# An antibody Fv against Blr0366, one side chain at a time

The starting design is an antibody Fv sitting against a largely helical surface of Blr0366, a protein from Bradyrhizobium. Every structure and outcome here is a computed prediction, and none has been tested at the bench.

Target sequence: MRTGRHRCCASCIREDGPYLIGMMKLTLVQDQAIQALMAGIVGAETFDRVFAGIRFDNIEGTMLYAFAGNAEVASDIEDSYSPYIAAVASQVLDKQVDVVIVMPKVLQ

Starting Fv: VH: QVELVQSGAEVKKPGESLKISCKGSGYSFTSRTIGWVRQAPGKGLEWMGIIDPGYSSTRYSPSFQGQVTISADKSISTAYLQWSSLKASDTAMYYCATPEKSSIAFAYWGQGTLVTVSS VL: DIALTQPASVSGSPGQSITISCTGTSSDNVVLDYVSWYQQHPGKAPKLMIYDVNKRPSGVSNRFSGSKSGNTASLTISGLQAEDEADYYCSSLDLNMMGTVFGGGTKLTVL

In silico complex, binder last:
Amino acid sequence: MRTGRHRCCASCIREDGPYLIGMMKLTLVQDQAIQALMAGIVGAETFDRVFAGIRFDNIEGTMLYAFAGNAEVASDIEDSYSPYIAAVASQVLDKQVDVVIVMPKVLQ
Amino acid sequence: QVELVQSGAEVKKPGESLKISCKGSGYSFTSRTIGWVRQAPGKGLEWMGIIDPGYSSTRYSPSFQGQVTISADKSISTAYLQWSSLKASDTAMYYCATPEKSSIAFAYWGQGTLVTVSS
Amino acid sequence: DIALTQPASVSGSPGQSITISCTGTSSDNVVLDYVSWYQQHPGKAPKLMIYDVNKRPSGVSNRFSGSKSGNTASLTISGLQAEDEADYYCSSLDLNMMGTVFGGGTKLTVL
């Protein structure tokens, strides 16, 4: 029996929840590590203003998906910071991240 | 089309202050960062720092931290590079540049501002 | 103390291919996956020729190509022409500054 979905090869990936084939949810530790590295780069005060409420959620192939507080904030982050996020995330995840998509958080 | 237009050449003496400008047009000014690049006569390109004008967020190369001020006025789509006290070693060409969306590569460059600091 | 090392000069004859190297130092903060190459003619602003290792902006001749292997990026110019004589700079992401670092530049002479 294999344990942990981050140990499966692509041909062994099992769909046992909301995840699609090739999609992997980031752990809390991974999300927090990306945030911490970005905060170190931009400074804590700037990070709290620019990246307010950001969450790094999942990766599909080489695409990292993040959620920010609203559409304007999400667009600003994606347009100006996505290459830096991709580089930092590649280090944290130990895998290639080519694209960062920042989406607005959907309010209920 | 994205366009960056810089202020004209400057001749200054050591100890004087200076503020040069870079006006962006053809895009949403707050949607992209603006970097400043120095080139001393006969020398290579040096990255000085960058500003995100939407949040007034700046980062400086360690070589330039505390030596210059980068700022922006988003109401007139203009970034600035500023010295409080010029040195002869500040003689250089200064470029502003901005990347395409979601890129770090400087796709668009201003024409440059030559700053000459001499007695 | 992050540096990108380029040869000071290279030369070639019209019609030849030449390659300019750009090697990262032992610092791990420069990410060559984002390497770009700039051409600068005397008195002119730099022009982006290659980005993200091997991509060409619209309007750049396919004689210009880029590659990366290990800790070295390369710009290759095939079918060398007189107007290719210029200074060439590599540049890439510096994680410490959320900006770029430039190589020292390479003067290309067309003989």

H: and L: mark the antibody's heavy and light chains, and residues without a prefix belong to the target. Numbering runs sequentially along each chain.

CDR-H2 lies against Ile41, Arg49, Val50, Asp76 and Tyr81. CDR-H3 runs past the acidic pair Glu78 and Asp79 to Pro83 and Tyr84. The light chain shares those last two residues and also reaches Ile41 and Gln91. Each round makes one replacement in the parent sequence, meaning the best design so far.

## Round 1: lysine in place of H:Gly54

When lysine is introduced here in CDR-H2, the predicted complex is much tighter. Glycine has no steady contact, whereas lysine lies against Asp76 and forms salt bridges with both it and Glu72. Pairing one cation with two carboxylates probably explains the gain, and H:Lys54 joins the parent sequence.

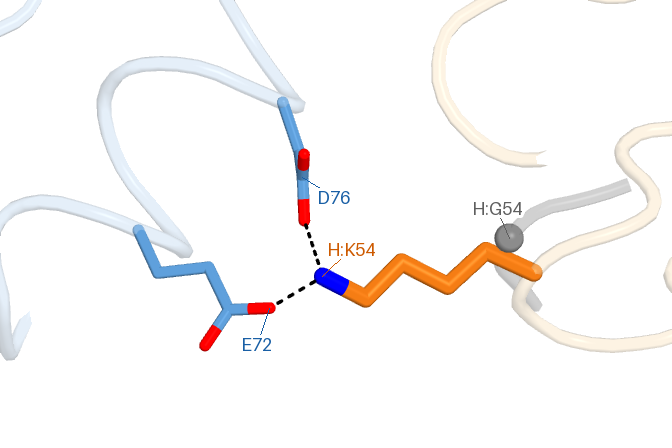
Lysine in place of H:Gly54 near Glu72 and Asp76, with the old residue gray, the new one orange and target residues blue. The close-ups each come from a single predicted structure, whose polar contacts are dashed; the text goes by what most predictions agree on, which may be fewer bonds.

## Round 2: proline in place of H:Ser102

For proline, the prediction is far weaker binding than the parent's. This CDR-H3 serine hydrogen-bonds to the Glu78 backbone and makes a main-chain hydrogen bond with Asp79. The variant has no reliable pose, but proline's constrained ring and missing amide hydrogen could disrupt that pairing.

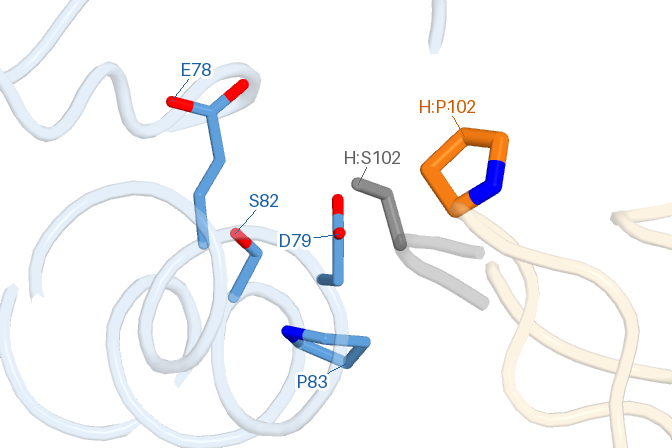
Proline in place of H:Ser102, with Glu78, Asp79, Ser82 and Pro83.

## Round 3: glycine in place of H:Ser102

I expect glycine at the same position to leave binding about unchanged. The bond to Glu78 goes while the main-chain bond with Asp79 survives, suggesting that the latter matters more. The parent keeps serine.

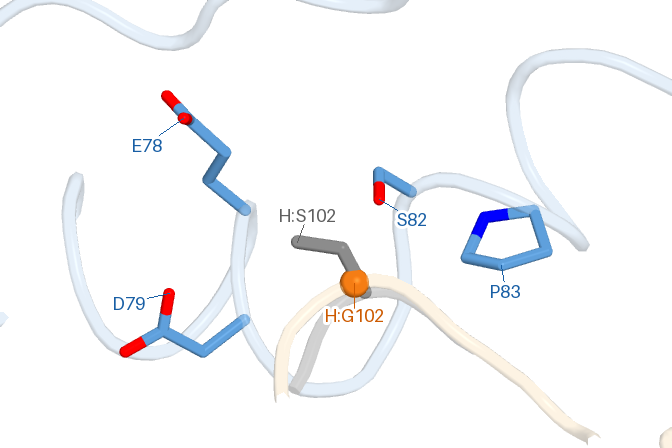
Glycine in place of H:Ser102, with Glu78, Asp79, Ser82 and Pro83.

## Round 4: isoleucine in place of H:Asp52

With isoleucine here, the modelled complex is much weaker. The CDR-H2 aspartate hydrogen-bonds to Tyr81, which a hydrocarbon side chain cannot do. That is a plausible cause, though the variant cannot be placed with confidence. Aspartate stays.

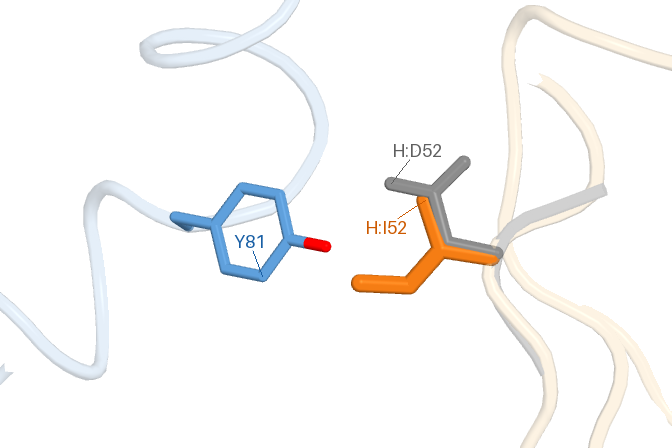
Isoleucine in place of H:Asp52, laid onto the parent's pose beside Tyr81.

## Round 5: serine in place of H:Lys101

The computed verdict on serine is weakened binding. In CDR-H3, lysine rests against Asp79 and forms a salt bridge with it. Serine manages a hydrogen bond to the same residue, apparently a poor substitute for both charge and packing, so lysine remains.

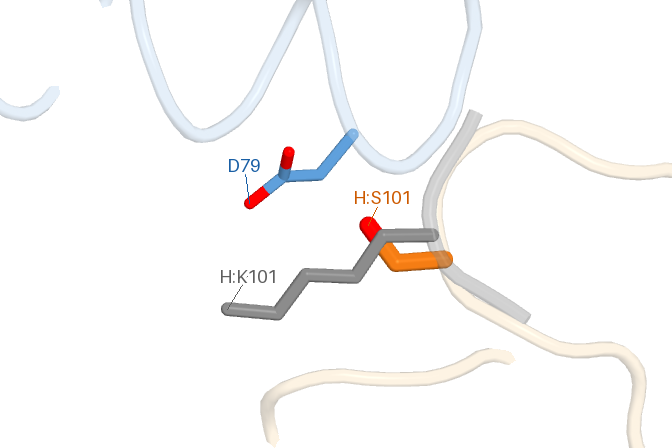
Serine in place of H:Lys101, beside Asp79.

## Round 6: methionine in place of L:Tyr34

Methionine is expected to weaken binding severely. The CDR-L1 tyrosine sits against Pro83, and aromatic rings generally make good partners for proline. A flexible methionine may not supply that surface, but there is no trustworthy pose to inspect. Tyrosine is retained.

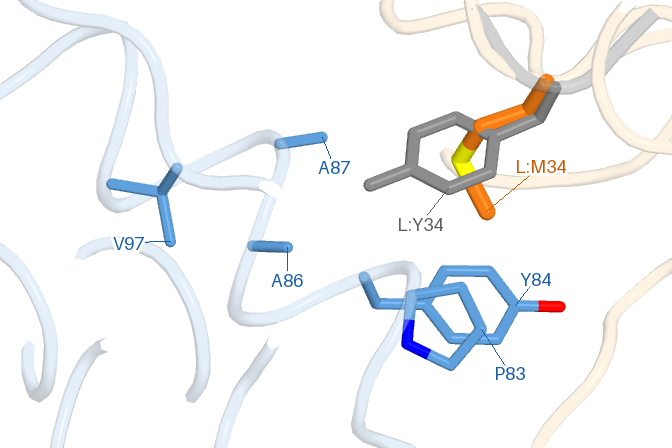
Methionine in place of L:Tyr34, laid onto the parent's pose near Pro83, Tyr84, Ala86, Ala87 and Val97.

## Round 7: lysine in place of H:Ser102

When lysine takes this position, the predicted complex is tighter. It preserves the main-chain bond with Asp79 and trades serine's bond to the Glu78 backbone for packing and a salt bridge with that residue. The position seems to need its backbone pairing and to reward an added positive charge. H:Lys102 is carried forward.

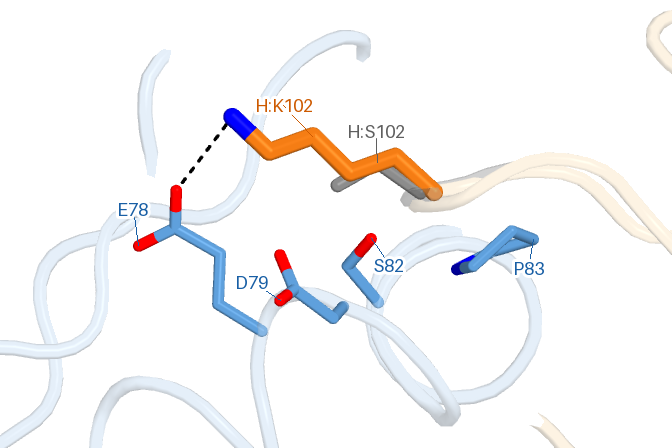
Lysine in place of H:Ser102, with Glu78, Asp79, Ser82 and Pro83.

## Round 8: valine in place of H:Ile104

For valine, predicted binding is about level with the parent's. Both branched side chains pack from CDR-H3 against Pro83 and Tyr84, so isoleucine's extra carbon looks dispensable. The replacement is not adopted.

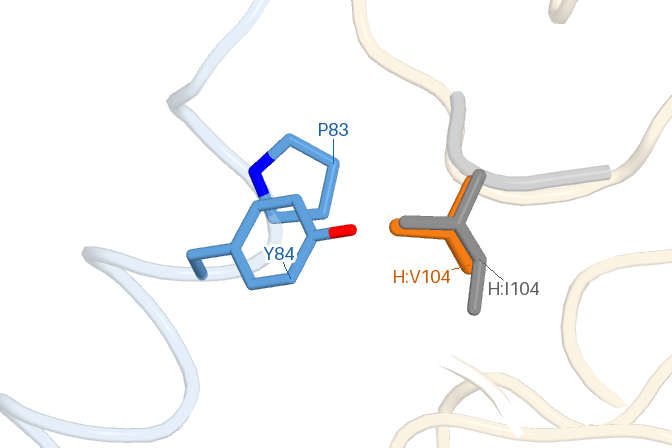
Valine in place of H:Ile104, with Pro83 and Tyr84.

## Round 9: leucine in place of H:Arg59

I expect leucine to weaken binding greatly. In the current parent, this CDR-H2 arginine lies against Val42 and hydrogen-bonds to Tyr84. Leucine only grazes Ile41, and the backbone hydrogen bond from H:Tyr55 to Arg49 also disappears. Arginine stays, its reach and polar tip probably helping to seat the loop.

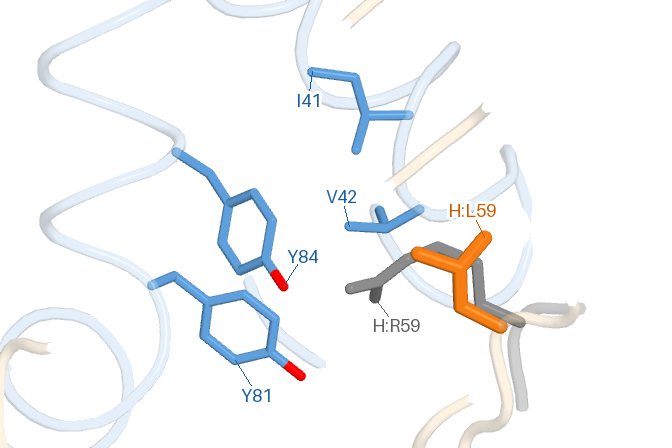
Leucine in place of H:Arg59, with Ile41, Val42, Tyr81 and Tyr84.

## Round 10: isoleucine in place of H:Ser103

With isoleucine introduced, the modelled complex is about as tight as before. Serine brushes Asp79 and Pro83, and isoleucine brushes only Pro83. The added bulk in CDR-H3 seems to find little to lean on, and serine is kept.

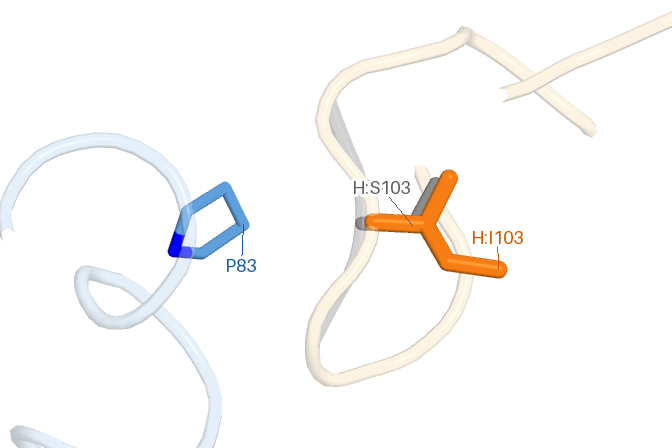
Isoleucine in place of H:Ser103, near Pro83.

## Round 11: asparagine in place of H:Tyr55

The prediction for asparagine is weaker binding. It retains the backbone hydrogen bond to Arg49 and the packing against Val50, but loses tyrosine's hydrogen bond to Asp76. The shorter side chain presumably spans this part of the site less well, and tyrosine remains.

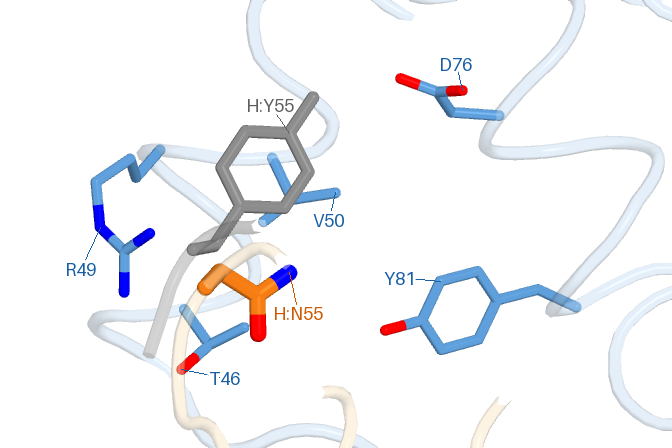
Asparagine in place of H:Tyr55, with Thr46, Arg49, Val50, Asp76 and Tyr81.

## Round 12: glutamate in place of H:Ser57

Glutamate is expected to weaken binding. The CDR-H2 serine touches Thr46 and hydrogen-bonds to Arg49. Glutamate keeps the Thr46 contact, adds a hydrogen bond there and forms a salt bridge with Arg49, while L:Leu95 picks up Ile41. These contacts look favorable and do not explain the loss. Serine stays.

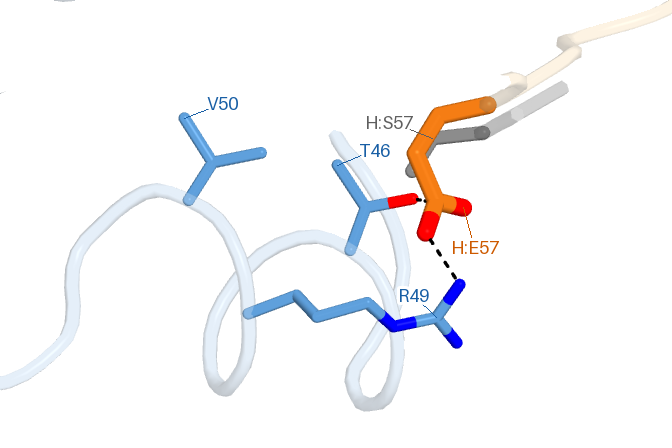
Glutamate in place of H:Ser57, with Thr46, Arg49 and Val50.

## Round 13: methionine in place of L:Asp28

When methionine enters CDR-L1 here, predicted affinity is essentially no different. Aspartate has no lasting contact, while the variant gains a backbone hydrogen bond to Gln91 and packing between L:Leu95 and Ile41. These additions bring no evident net benefit, and the parent stands.

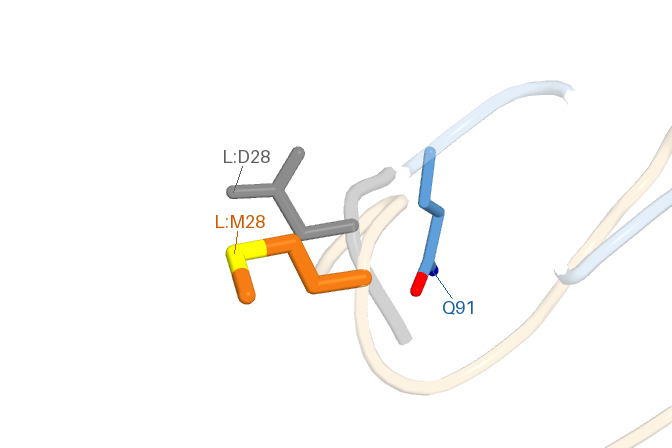
Methionine in place of L:Asp28, near Gln91.

## Round 14: leucine in place of L:Met98

For leucine, computed binding is about unchanged. Either residue rests against Ile41 from CDR-L3, suggesting that a hydrophobic side chain of roughly this size suffices. Methionine is retained.

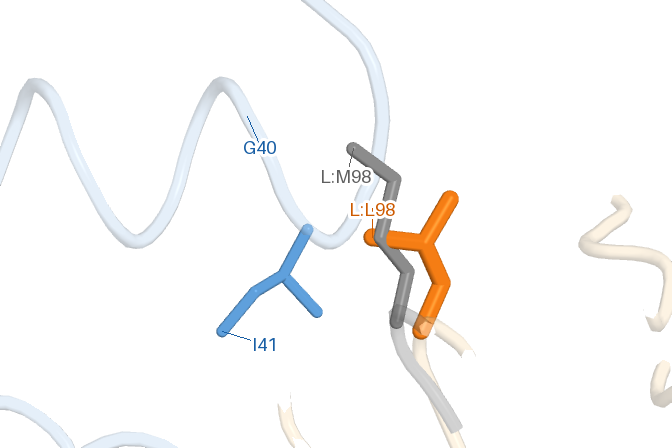
Leucine in place of L:Met98, with Gly40 and Ile41.

## Round 15: serine in place of H:Thr33

I expect serine to leave binding much as it is. The CDR-H1 threonine only skims Ser80, and serine makes no consistent contact, so there seems little to lose with the methyl group. The parent keeps threonine.

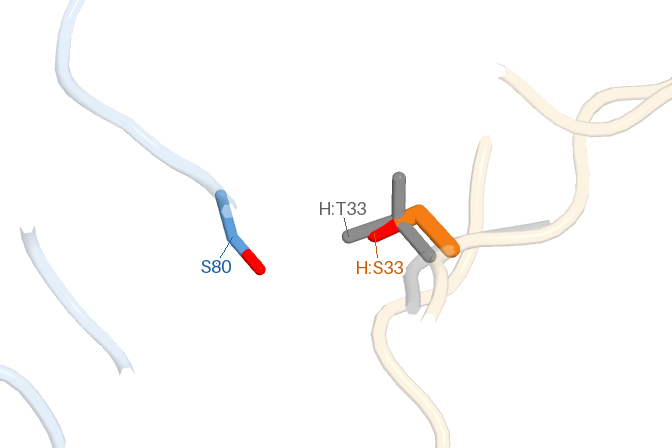
Serine in place of H:Thr33, near Ser80.

## Round 16: tyrosine in place of L:Leu95

With tyrosine in this CDR-L3 position, the predicted complex is tighter. Leucine contacts only Ala87 in the parent, whereas tyrosine covers Ala87, Val88 and Gln91 and hydrogen-bonds to Gln91.

Other contacts shift too. L:Tyr34 gains a hydrogen bond to the Asp98 backbone and L:Leu93 reaches Pro83, although L:Asp33 now approaches the like charge of Asp98. The heavy chain loses the hydrogen bonds from H:Tyr55 to Asp76 and H:Arg59 to Tyr84, along with the packing of H:Ser57 against Thr46. Broader light-chain contact apparently outweighs those costs, and L:Tyr95 joins the parent sequence.

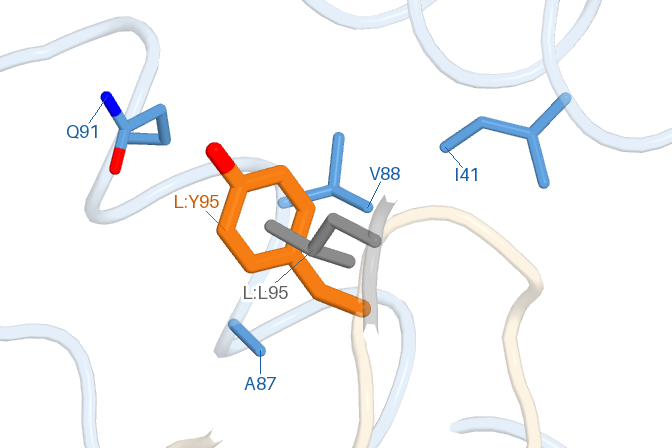
Tyrosine in place of L:Leu95, with Ile41, Ala87, Val88 and Gln91.

## Round 17: glycine in place of L:Asp94

The prediction for glycine is weakened binding. Neither residue steadily touches the target, yet the variant loses the packing of H:Asp52 against Tyr81 and L:Leu93 against Pro83, plus the bond from L:Tyr34 to the Asp98 backbone. The effect looks indirect, perhaps through a more flexible CDR-L3. Aspartate stays.

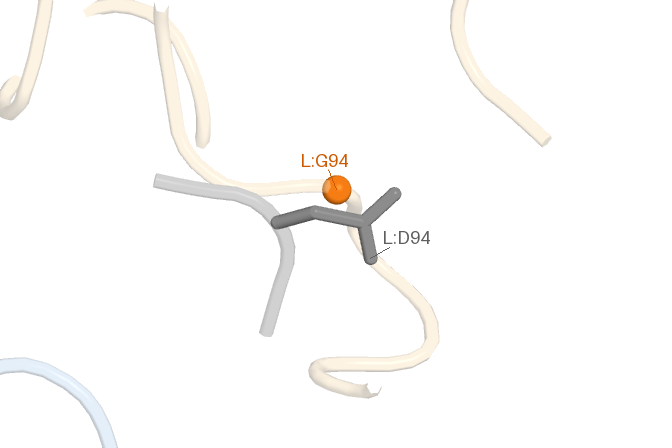
Glycine in place of L:Asp94, with no target residue near enough to draw.

## What this surface asks of a binder

The best design of the series carries H:Lys54, H:Lys102 and L:Tyr95. Its interface is modelled with confidence, and it is predicted to bind far better than the start.

Final Fv: VH: QVELVQSGAEVKKPGESLKISCKGSGYSFTSRTIGWVRQAPGKGLEWMGIIDPKYSSTRYSPSFQGQVTISADKSISTAYLQWSSLKASDTAMYYCATPEKKSIAFAYWGQGTLVTVSS VL: DIALTQPASVSGSPGQSITISCTGTSSDNVVLDYVSWYQQHPGKAPKLMIYDVNKRPSGVSNRFSGSKSGNTASLTISGLQAEDEADYYCSSLDYNMMGTVFGGGTKLTVL

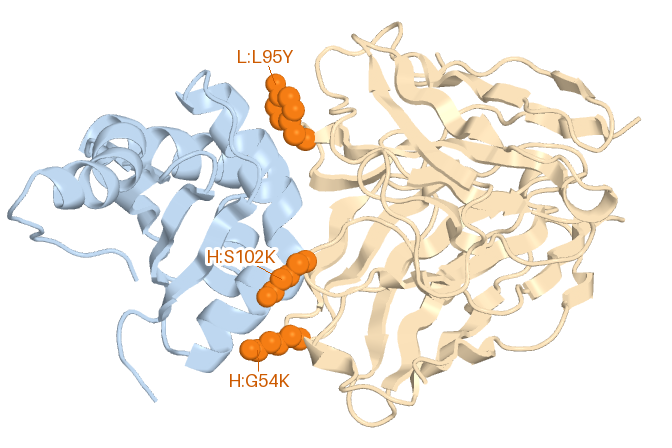
The whole final complex, with the target pale blue, the binder pale orange and side chains that differ from the start as orange spheres.

The predictions favor positive charge facing the target's acidic stretch: lysine at H:54 for Glu72 and Asp76, at H:101 for Asp79, and at H:102 for Glu78, with the main-chain bond to Asp79 intact. In CDR-H2 they also favor aspartate at H:52 for Tyr81, tyrosine at H:55 and arginine at H:59.

Along Pro83 to Gln91, they favor aromatic rings that can also hydrogen-bond, namely tyrosines at L:34 and L:95. Hydrophobic residues at H:104, L:93 and L:98 complete the packing, with valine tolerated at H:104 and leucine at L:98. The replacements tried at H:33, H:103 and L:28 make little predicted difference.

The models argue against proline at H:102, aliphatic residues at H:52 or H:59, methionine at L:34, and shorter side chains at H:55 or H:101. They also disfavor glutamate at H:57 despite its salt bridge, and glycine at L:94 even though that position makes no steady contact with the target.